The target is a DUF6876 domain-containing protein from Entomobacter blattae.

Target sequence: MTLQEFITLDAELKQFSTMGPRSRYLFDMTISEGVKYFADETGCFWLLDEVTLNQHRNGIYSKSYQLWNLTISPLDRTKASLCCFNRNNQLLFRKVIERELFPLETMELIVLSNTIMLPTEYH

Starting minibinder sequence: EEEEEEEAAGEDDEEKIEILDEMIDLLLKILRKMRKLAGNNSEDVKDARKELKKFKKKFKKFYDDDVSNRELKRGLKLLKKLNKKVSKILAQ

Here is the predicted structure of the unmutated complex.
Amino acid sequence: MTLQEFITLDAELKQFSTMGPRSRYLFDMTISEGVKYFADETGCFWLLDEVTLNQHRNGIYSKSYQLWNLTISPLDRTKASLCCFNRNNQLLFRKVIERELFPLETMELIVLSNTIMLPTEYH
Amino acid sequence: EEEEEEEAAGEDDEEKIEILDEMIDLLLKILRKMRKLAGNNSEDVKDARKELKKFKKKFKKFYDDDVSNRELKRGLKLLKKLNKKVSKILAQ
């Protein structure tokens, strides 16, 4: 993704300030309008798969609020760190992604109950 | 105060968790590979899509309390075979 494409996407994502109509995703998860737009524009459905399937690890699904952060490793750009935090910023889960599958340097998603949303949609 | 006896279920539960974790990892790998095959209409890819769809319908049931380790191991074996199949298709 070029710098201009990233700046445009970032500006577009900030326009999603409420969840809007929710869409069904895998299993019992739903995604917000902004998350659907992000996945459609970037093709990064694999990130939503990671969030969805890892709900069953480390008691994560029992946490009504979850912050998911994906950040490309500064030392090895073929790797990224996916982390899940609770409301108190305590780490619940961390996974290293072995291949570069993500066109951005970082991305955050919030899970509230069973809905994945953008930080700008959480109030 | 009152003493309570606890049932020991540790080894069986730990094995189930390990199998489920491996199934999650495999399913994630398969999903990524199948997305790379979007638009491919070969019979092998169509068969793999059907297998994946069938497995996705069953996946939540593997977390039911009454699922045996044998059922989980069979599910894991099916995912391992599907992952190998999709990997071969993708490599062509």

Every structure here, and every effect of an edit, is a computed prediction rather than a measurement.

## Candidate 1

Problem: Does Leu28Thr + Arg32Leu + Lys36Trp reduce the binder's predicted affinity for the target?

Solution: Yes, sharply. The parent, here the starting design, stays. Its Leu28, on helix 2, lies against target Asp49, Glu50 and Leu53, while Arg32 grazes the target and Lys36 makes no lasting contact. The candidate has no reliable pose. Smaller, polar threonine may cover that patch poorly, though the other edits could contribute.

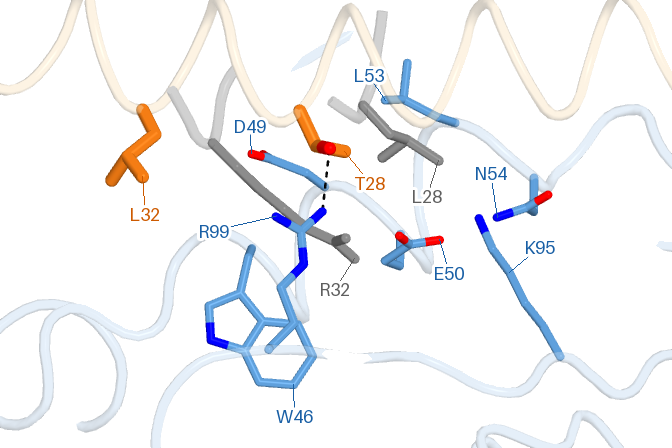
Leu28Thr and Arg32Leu near target Trp46, Asp49, Glu50 and Leu53, with old side chains gray, new ones orange and target residues blue. In every panel, a dashed line is a polar contact in that particular model; the discussion ignores those that don't recur across predictions.

## Candidate 2

Problem: What is the predicted binding consequence of Asp25Asn + Leu28Ala + Leu31Ala?

Solution: Decline. It is steep, and no dependable pose remains. Asparagine lacks the charge that pairs binder Asp25 with target Arg57 and Lys95, and the alanines probably cannot fill in for the leucines that meet target Asp49, Glu50 and Leu53.

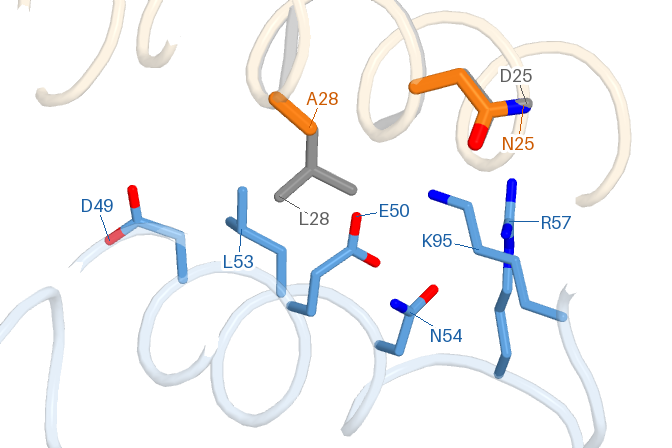
Leu28Ala and Asp25Asn, laid onto the parent's pose, near target Leu53, Arg57 and Lys95.

## Candidate 3

Problem: After Leu27Glu + Leu28Lys, how well is this binder expected to bind?

Solution: Probably far less well than before. Both binder leucines rest on target Leu53 in the parent, and the candidate cannot be placed with confidence. Burying charges against a hydrophobic side chain is costly, a likely explanation.

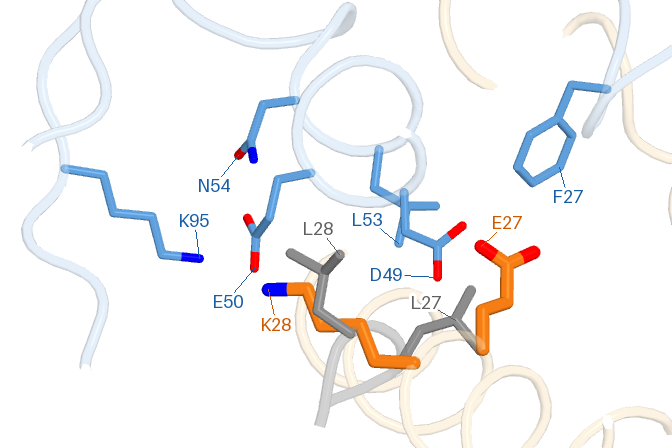
Leu28Lys and Leu27Glu near target Phe27, Glu50 and Leu53.

## Candidate 4

Problem: Is Asp21Glu + Leu28Arg + Leu31Phe predicted to favour binding or disfavour it?

Solution: It strongly disfavours it, leaving the pose uncertain. Binder position 21 keeps the charge that pairs with target Arg57, but the leucines give way to bulkier residues. Arginine might seem suited to target Asp49 and Glu50, yet this spot may need nonpolar packing more.

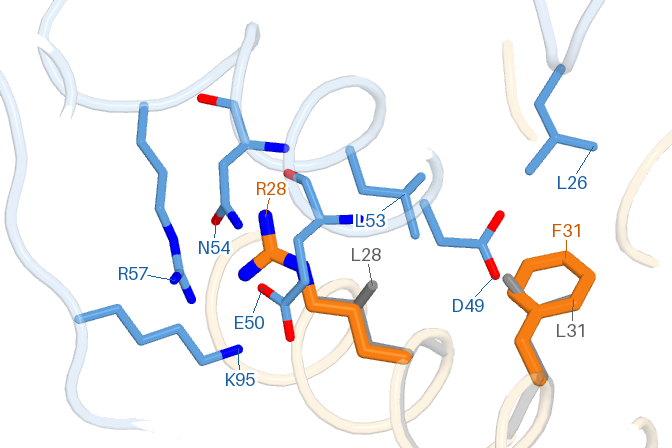
Leu28Arg and Leu31Phe, laid onto the parent's pose, near target Asp49, Glu50 and Leu53.

## Candidate 5

Problem: Does Leu28Asp + Leu31Tyr lower the predicted affinity?

Solution: Yes, greatly, and no convincing pose emerges. Binder Asp28 would face target Asp49 and Glu50, plausibly repelling them, while Tyr31 may crowd Asp49. Every Leu28 replacement so far has fared badly, though always alongside other edits.

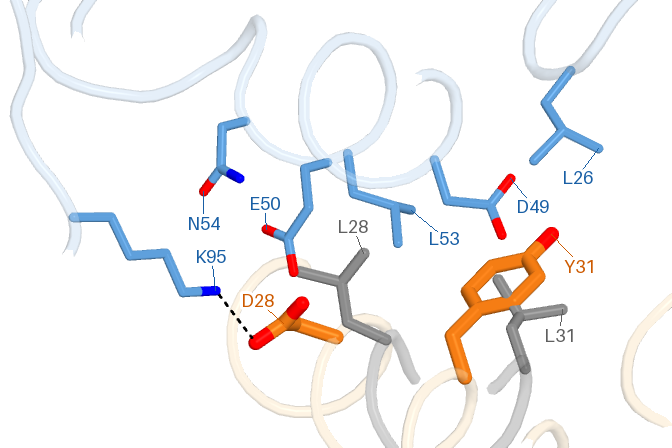
Leu28Asp and Leu31Tyr near target Asp49, Glu50 and Leu53.

## Candidate 6

Problem: What verdict describes the predicted effect of Asp21Asn + Asp25Glu on binding?

Solution: Improvement. This candidate becomes the parent. On helix 2, Asn21 gives up a salt bridge to target Arg57 for an added hydrogen bond, keeping the packing and the backbone hydrogen bond. Glu25 still bridges target Arg57 and Lys95, perhaps more comfortably with its longer reach. Neither edit can be credited alone.

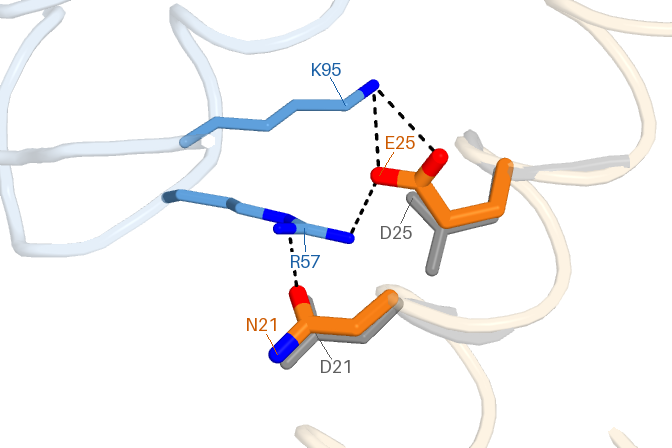
Asp21Asn and Asp25Glu beside target Arg57 and Lys95.

## Candidate 7

Problem: How well should the binder bind after Asp13Lys + Ile17Asn + Leu78Gly?

Solution: Probably about as well as before, so the parent stays. These binder positions, on helices 2 and 4, make no persistent target contact before or after, which likely explains the tolerance.

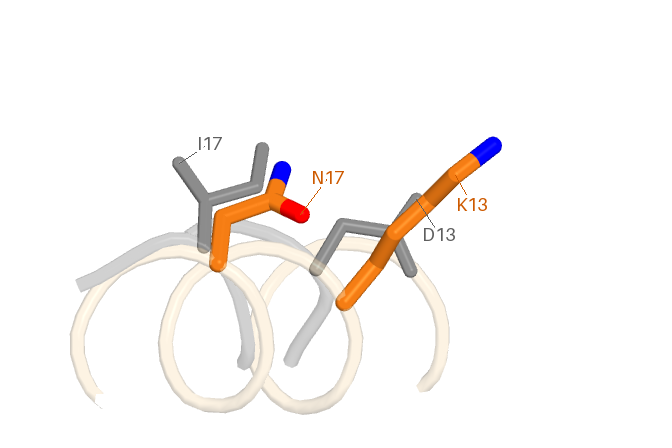
Asp13Lys and Ile17Asn, with no target residue close enough to draw.

## Candidate 8

Problem: Does Ile24Trp + Phe59Leu favour or disfavour modelled binding?

Solution: It heavily disfavours it. In the parent, Ile24 sits against target Leu53, and Phe59, on helix 3, against target Phe27. The candidate has no trustworthy pose. Tryptophan may be too large for its site, and leucine gives up an aromatic pairing.

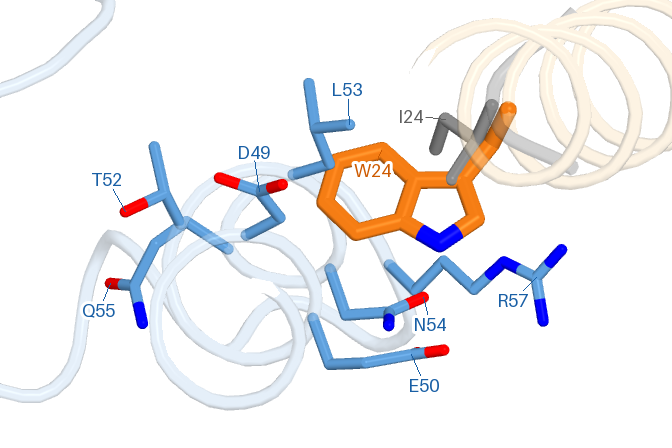
Ile24Trp, laid onto the parent's pose, near target Leu53, Asn54 and Arg57.

## Candidate 9

Problem: Is Leu27Ile + Leu31Asn + Lys56Val expected to reduce affinity?

Solution: Yes, by a wide margin. Binder Ile27 keeps target Leu53 but loses target Phe27. Asn31 only brushes target Leu26, Asp49 and Leu53, where leucine sat firmly on Asp49. Val56, on helix 3, touches target Phe27 as lysine did. Looser packing along helix 2 is a plausible cause.

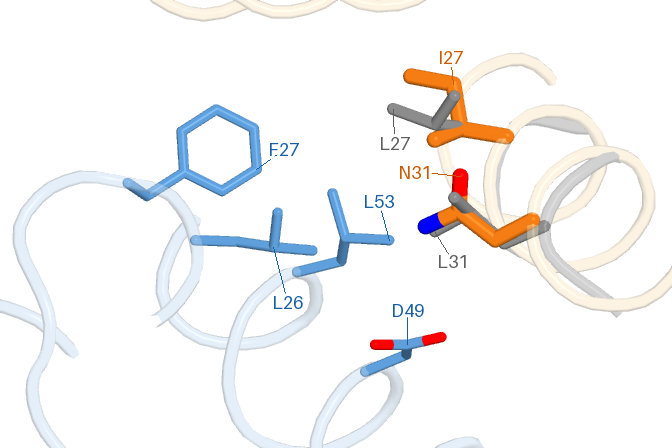
Leu31Asn and Leu27Ile near target Leu26, Phe27, Asp49 and Leu53.

## Candidate 10

Problem: What is the computed binding consequence of Asn21Ala + Glu25Arg + Leu27Phe?

Solution: Decline. The drop is large and the pose unresolved. Binder Ala21 has no side-chain group to hydrogen-bond with target Arg57, and Arg25 probably repels target Arg57 and Lys95. The new ring at binder position 27 may also crowd target Leu53.

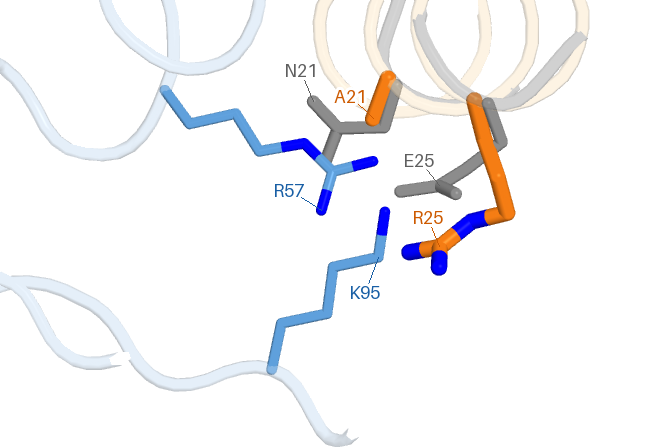
Glu25Arg and Asn21Ala, laid onto the parent's pose, near target Arg57 and Lys95.

## Candidate 11

Problem: After Asn21Tyr + Glu25Phe + Tyr63His, how well is the binder predicted to bind?

Solution: Probably much less well, with no reliable placement. Rings replace the binder's polar partners for target Arg57 and Lys95, and Tyr63 on helix 3, which leans on target His56, shrinks. Losing the salt bridges is a likely contributor.

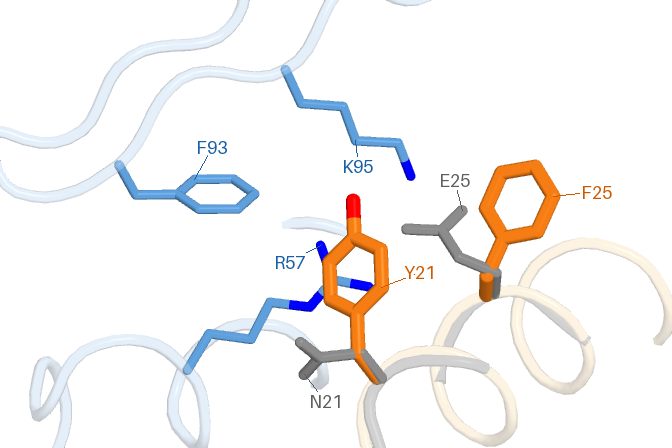
Asn21Tyr and Glu25Phe, laid onto the parent's pose, near target Arg57, Phe93 and Lys95.

## Candidate 12

Problem: Is Leu31Met + Lys56Leu + Val86Ala expected to favour binding or disfavour it?

Solution: It favours it, and this candidate becomes the parent. Binder Met31 keeps the packing on target Asp49, Leu56 only skims target Phe27, and position 86 stays off the interface. Asn21 loses its backbone hydrogen bond to target Arg57, and binder Leu27 its contact with target Leu53. Flexible methionine may fit better, but the contacts do not explain the gain.

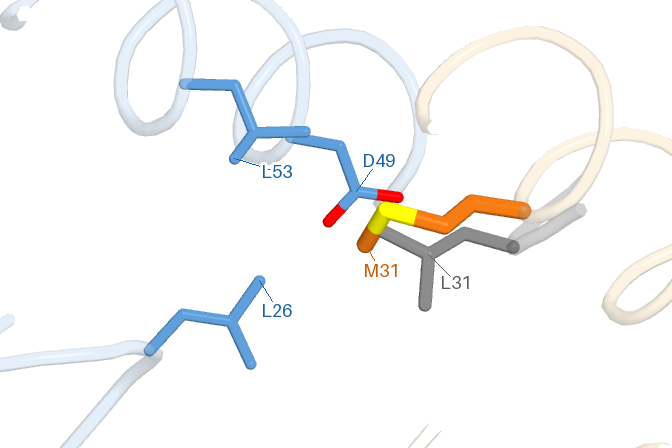
Leu31Met near target Leu26, Asp49 and Leu53.

## Candidate 13

Problem: Does Glu43Gln + Lys60Gly reduce the computed affinity?

Solution: No, it leaves it about as is, and the parent stays. On helix 3, position 43 is off the interface, while Gly60 loses lysine's packing on target Phe27 and salt bridge to target Asp28. Binder Leu27 regains target Leu53, possibly compensating.

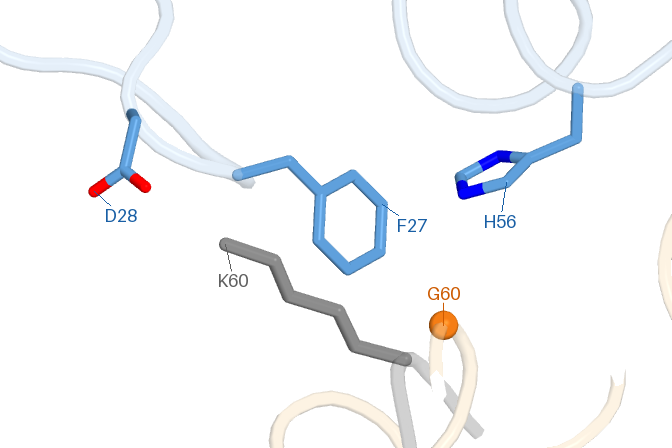
Lys60Gly near target Phe27, Asp28 and His56.

## Candidate 14

Problem: What, is the predicted effect of Ala8Lys + Asn41Lys on binding?

Solution: None. Neither binder position, in helix 1 and a loop respectively, holds the target before or after. Binder Arg32 gains a hydrogen bond to the backbone of target Glu98 without evident benefit, so the parent stays.

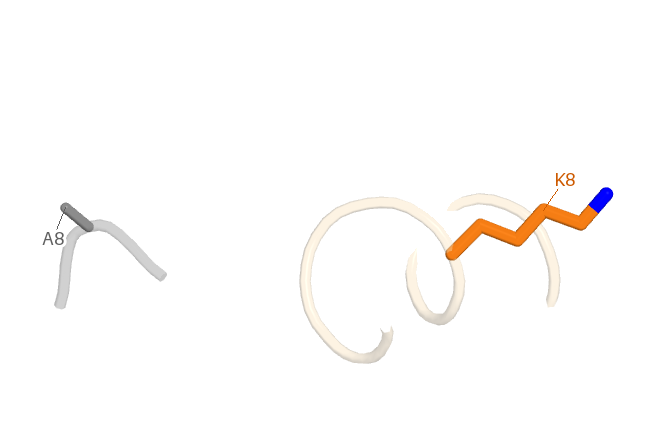
Ala8Lys, with the parent laid onto the new pose and no target residue close enough to draw.

## Candidate 15

Problem: How well is the binder expected to bind after Leu26Thr + Ala38Glu?

Solution: Probably about as well as before, and the parent stays. Neither binder position, in helix 2 and the following loop, engages the target. Binder Leu27 picks up target Leu53 while Arg32 stops packing on target Glu100, shifts that may offset each other.

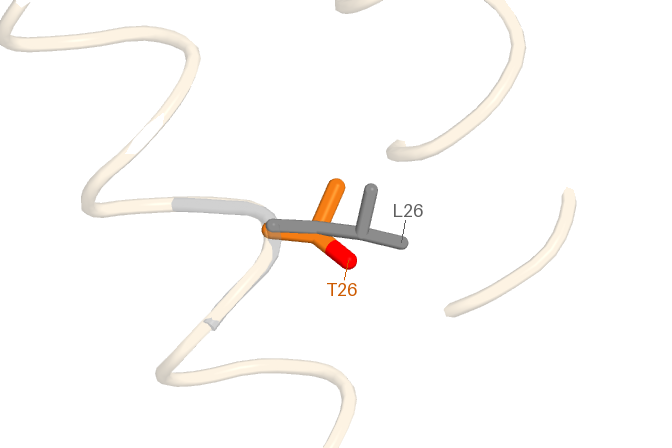
Leu26Thr, with no target residue close enough to draw.

## Candidate 16

Problem: Does Ala9Thr + Lys60Gly favour or disfavour predicted binding?

Solution: Neither, it seems, so the parent stays. Binder loop position 9 is off the interface, and Gly60 again loses target Phe27 and Asp28. Binder Asn21 recovers its backbone hydrogen bond to target Arg57, and Leu27 its contact with target Leu53. Lys60 appears dispensable.

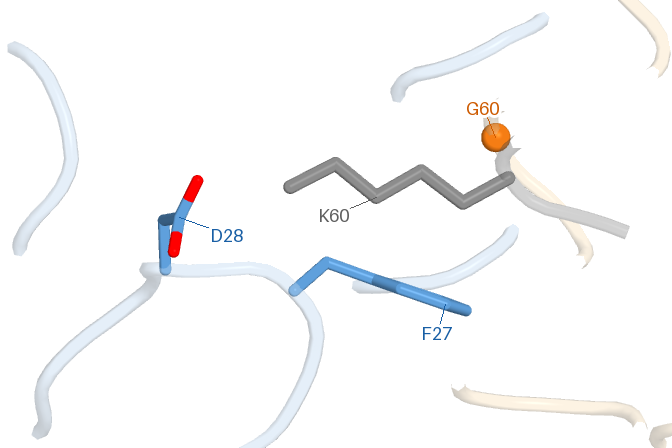
Lys60Gly near target Phe27 and Asp28.

## Candidate 17

Problem: Does Glu2Asp + Arg35Lys + Phe59Leu reduce the modelled affinity?

Solution: Yes, severely. On helix 2, Lys35 keeps the salt bridge to target Asp49 but loses arginine's hydrogen bond to target Tyr25 and packing on target Phe45. Binder Leu59 still touches target Phe27, position 2 remains off the interface, and Arg32 stops packing on target Glu100. Arginine's broad, flat head probably matters, though Phe59Leu also features in candidate 8's decline.

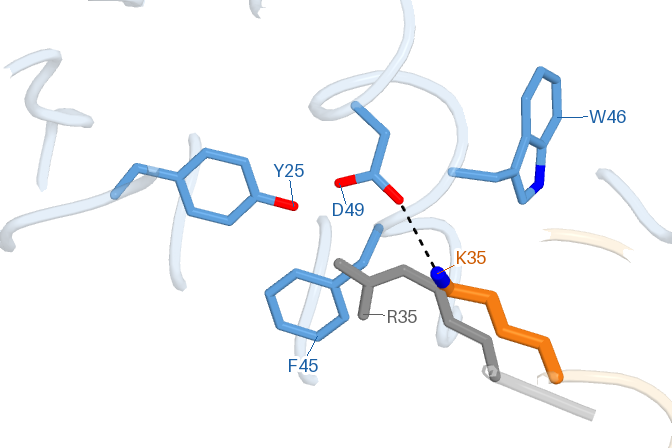
Arg35Lys near target Tyr25, Phe45, Trp46 and Asp49.

## What this target wants

The best design is candidate 12, carrying Asp21Asn + Asp25Glu + Leu31Met + Lys56Leu + Val86Ala. Its interface is confidently modelled, and it is predicted to bind far better than the start.

Final sequence: EEEEEEEAAGEDDEEKIEILNEMIELLLKIMRKMRKLAGNNSEDVKDARKELKKFLKKFKKFYDDDVSNRELKRGLKLLKKLNKKASKILAQ

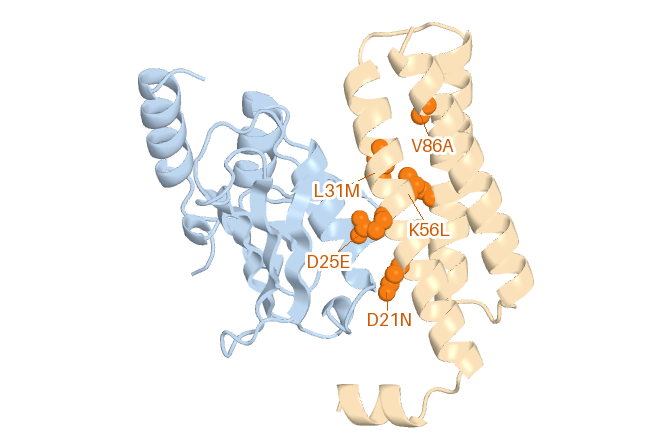
The final complex, with the target pale blue, the binder pale orange and side chains that differ from the start as orange spheres.

The predictions favour a binder whose helix 2 presents medium-sized nonpolar side chains, Ile24, Leu28 and Met31, to the target helix bearing Asp49, Glu50 and Leu53, with Leu27 alongside. At one end, they favour Asn21 and acidic Glu25 facing target Arg57 and Lys95. At the other, Arg35 meets target Tyr25, Phe45 and Asp49, and Arg32 reaches target Trp46 and Glu100. Helix 3 adds aromatic Phe59 and Tyr63 against target Phe27 and His56.

Because edits come in groups, each preference is an inference. The predictions tolerate losing binder Lys60 and changing the positions tried away from the interface. They argue against charged or smaller residues at binder position 28, rings at 24, 27 or 31, alanine or asparagine at 31, loss of the negative charge at 25, and replacing Arg35 or Phe59.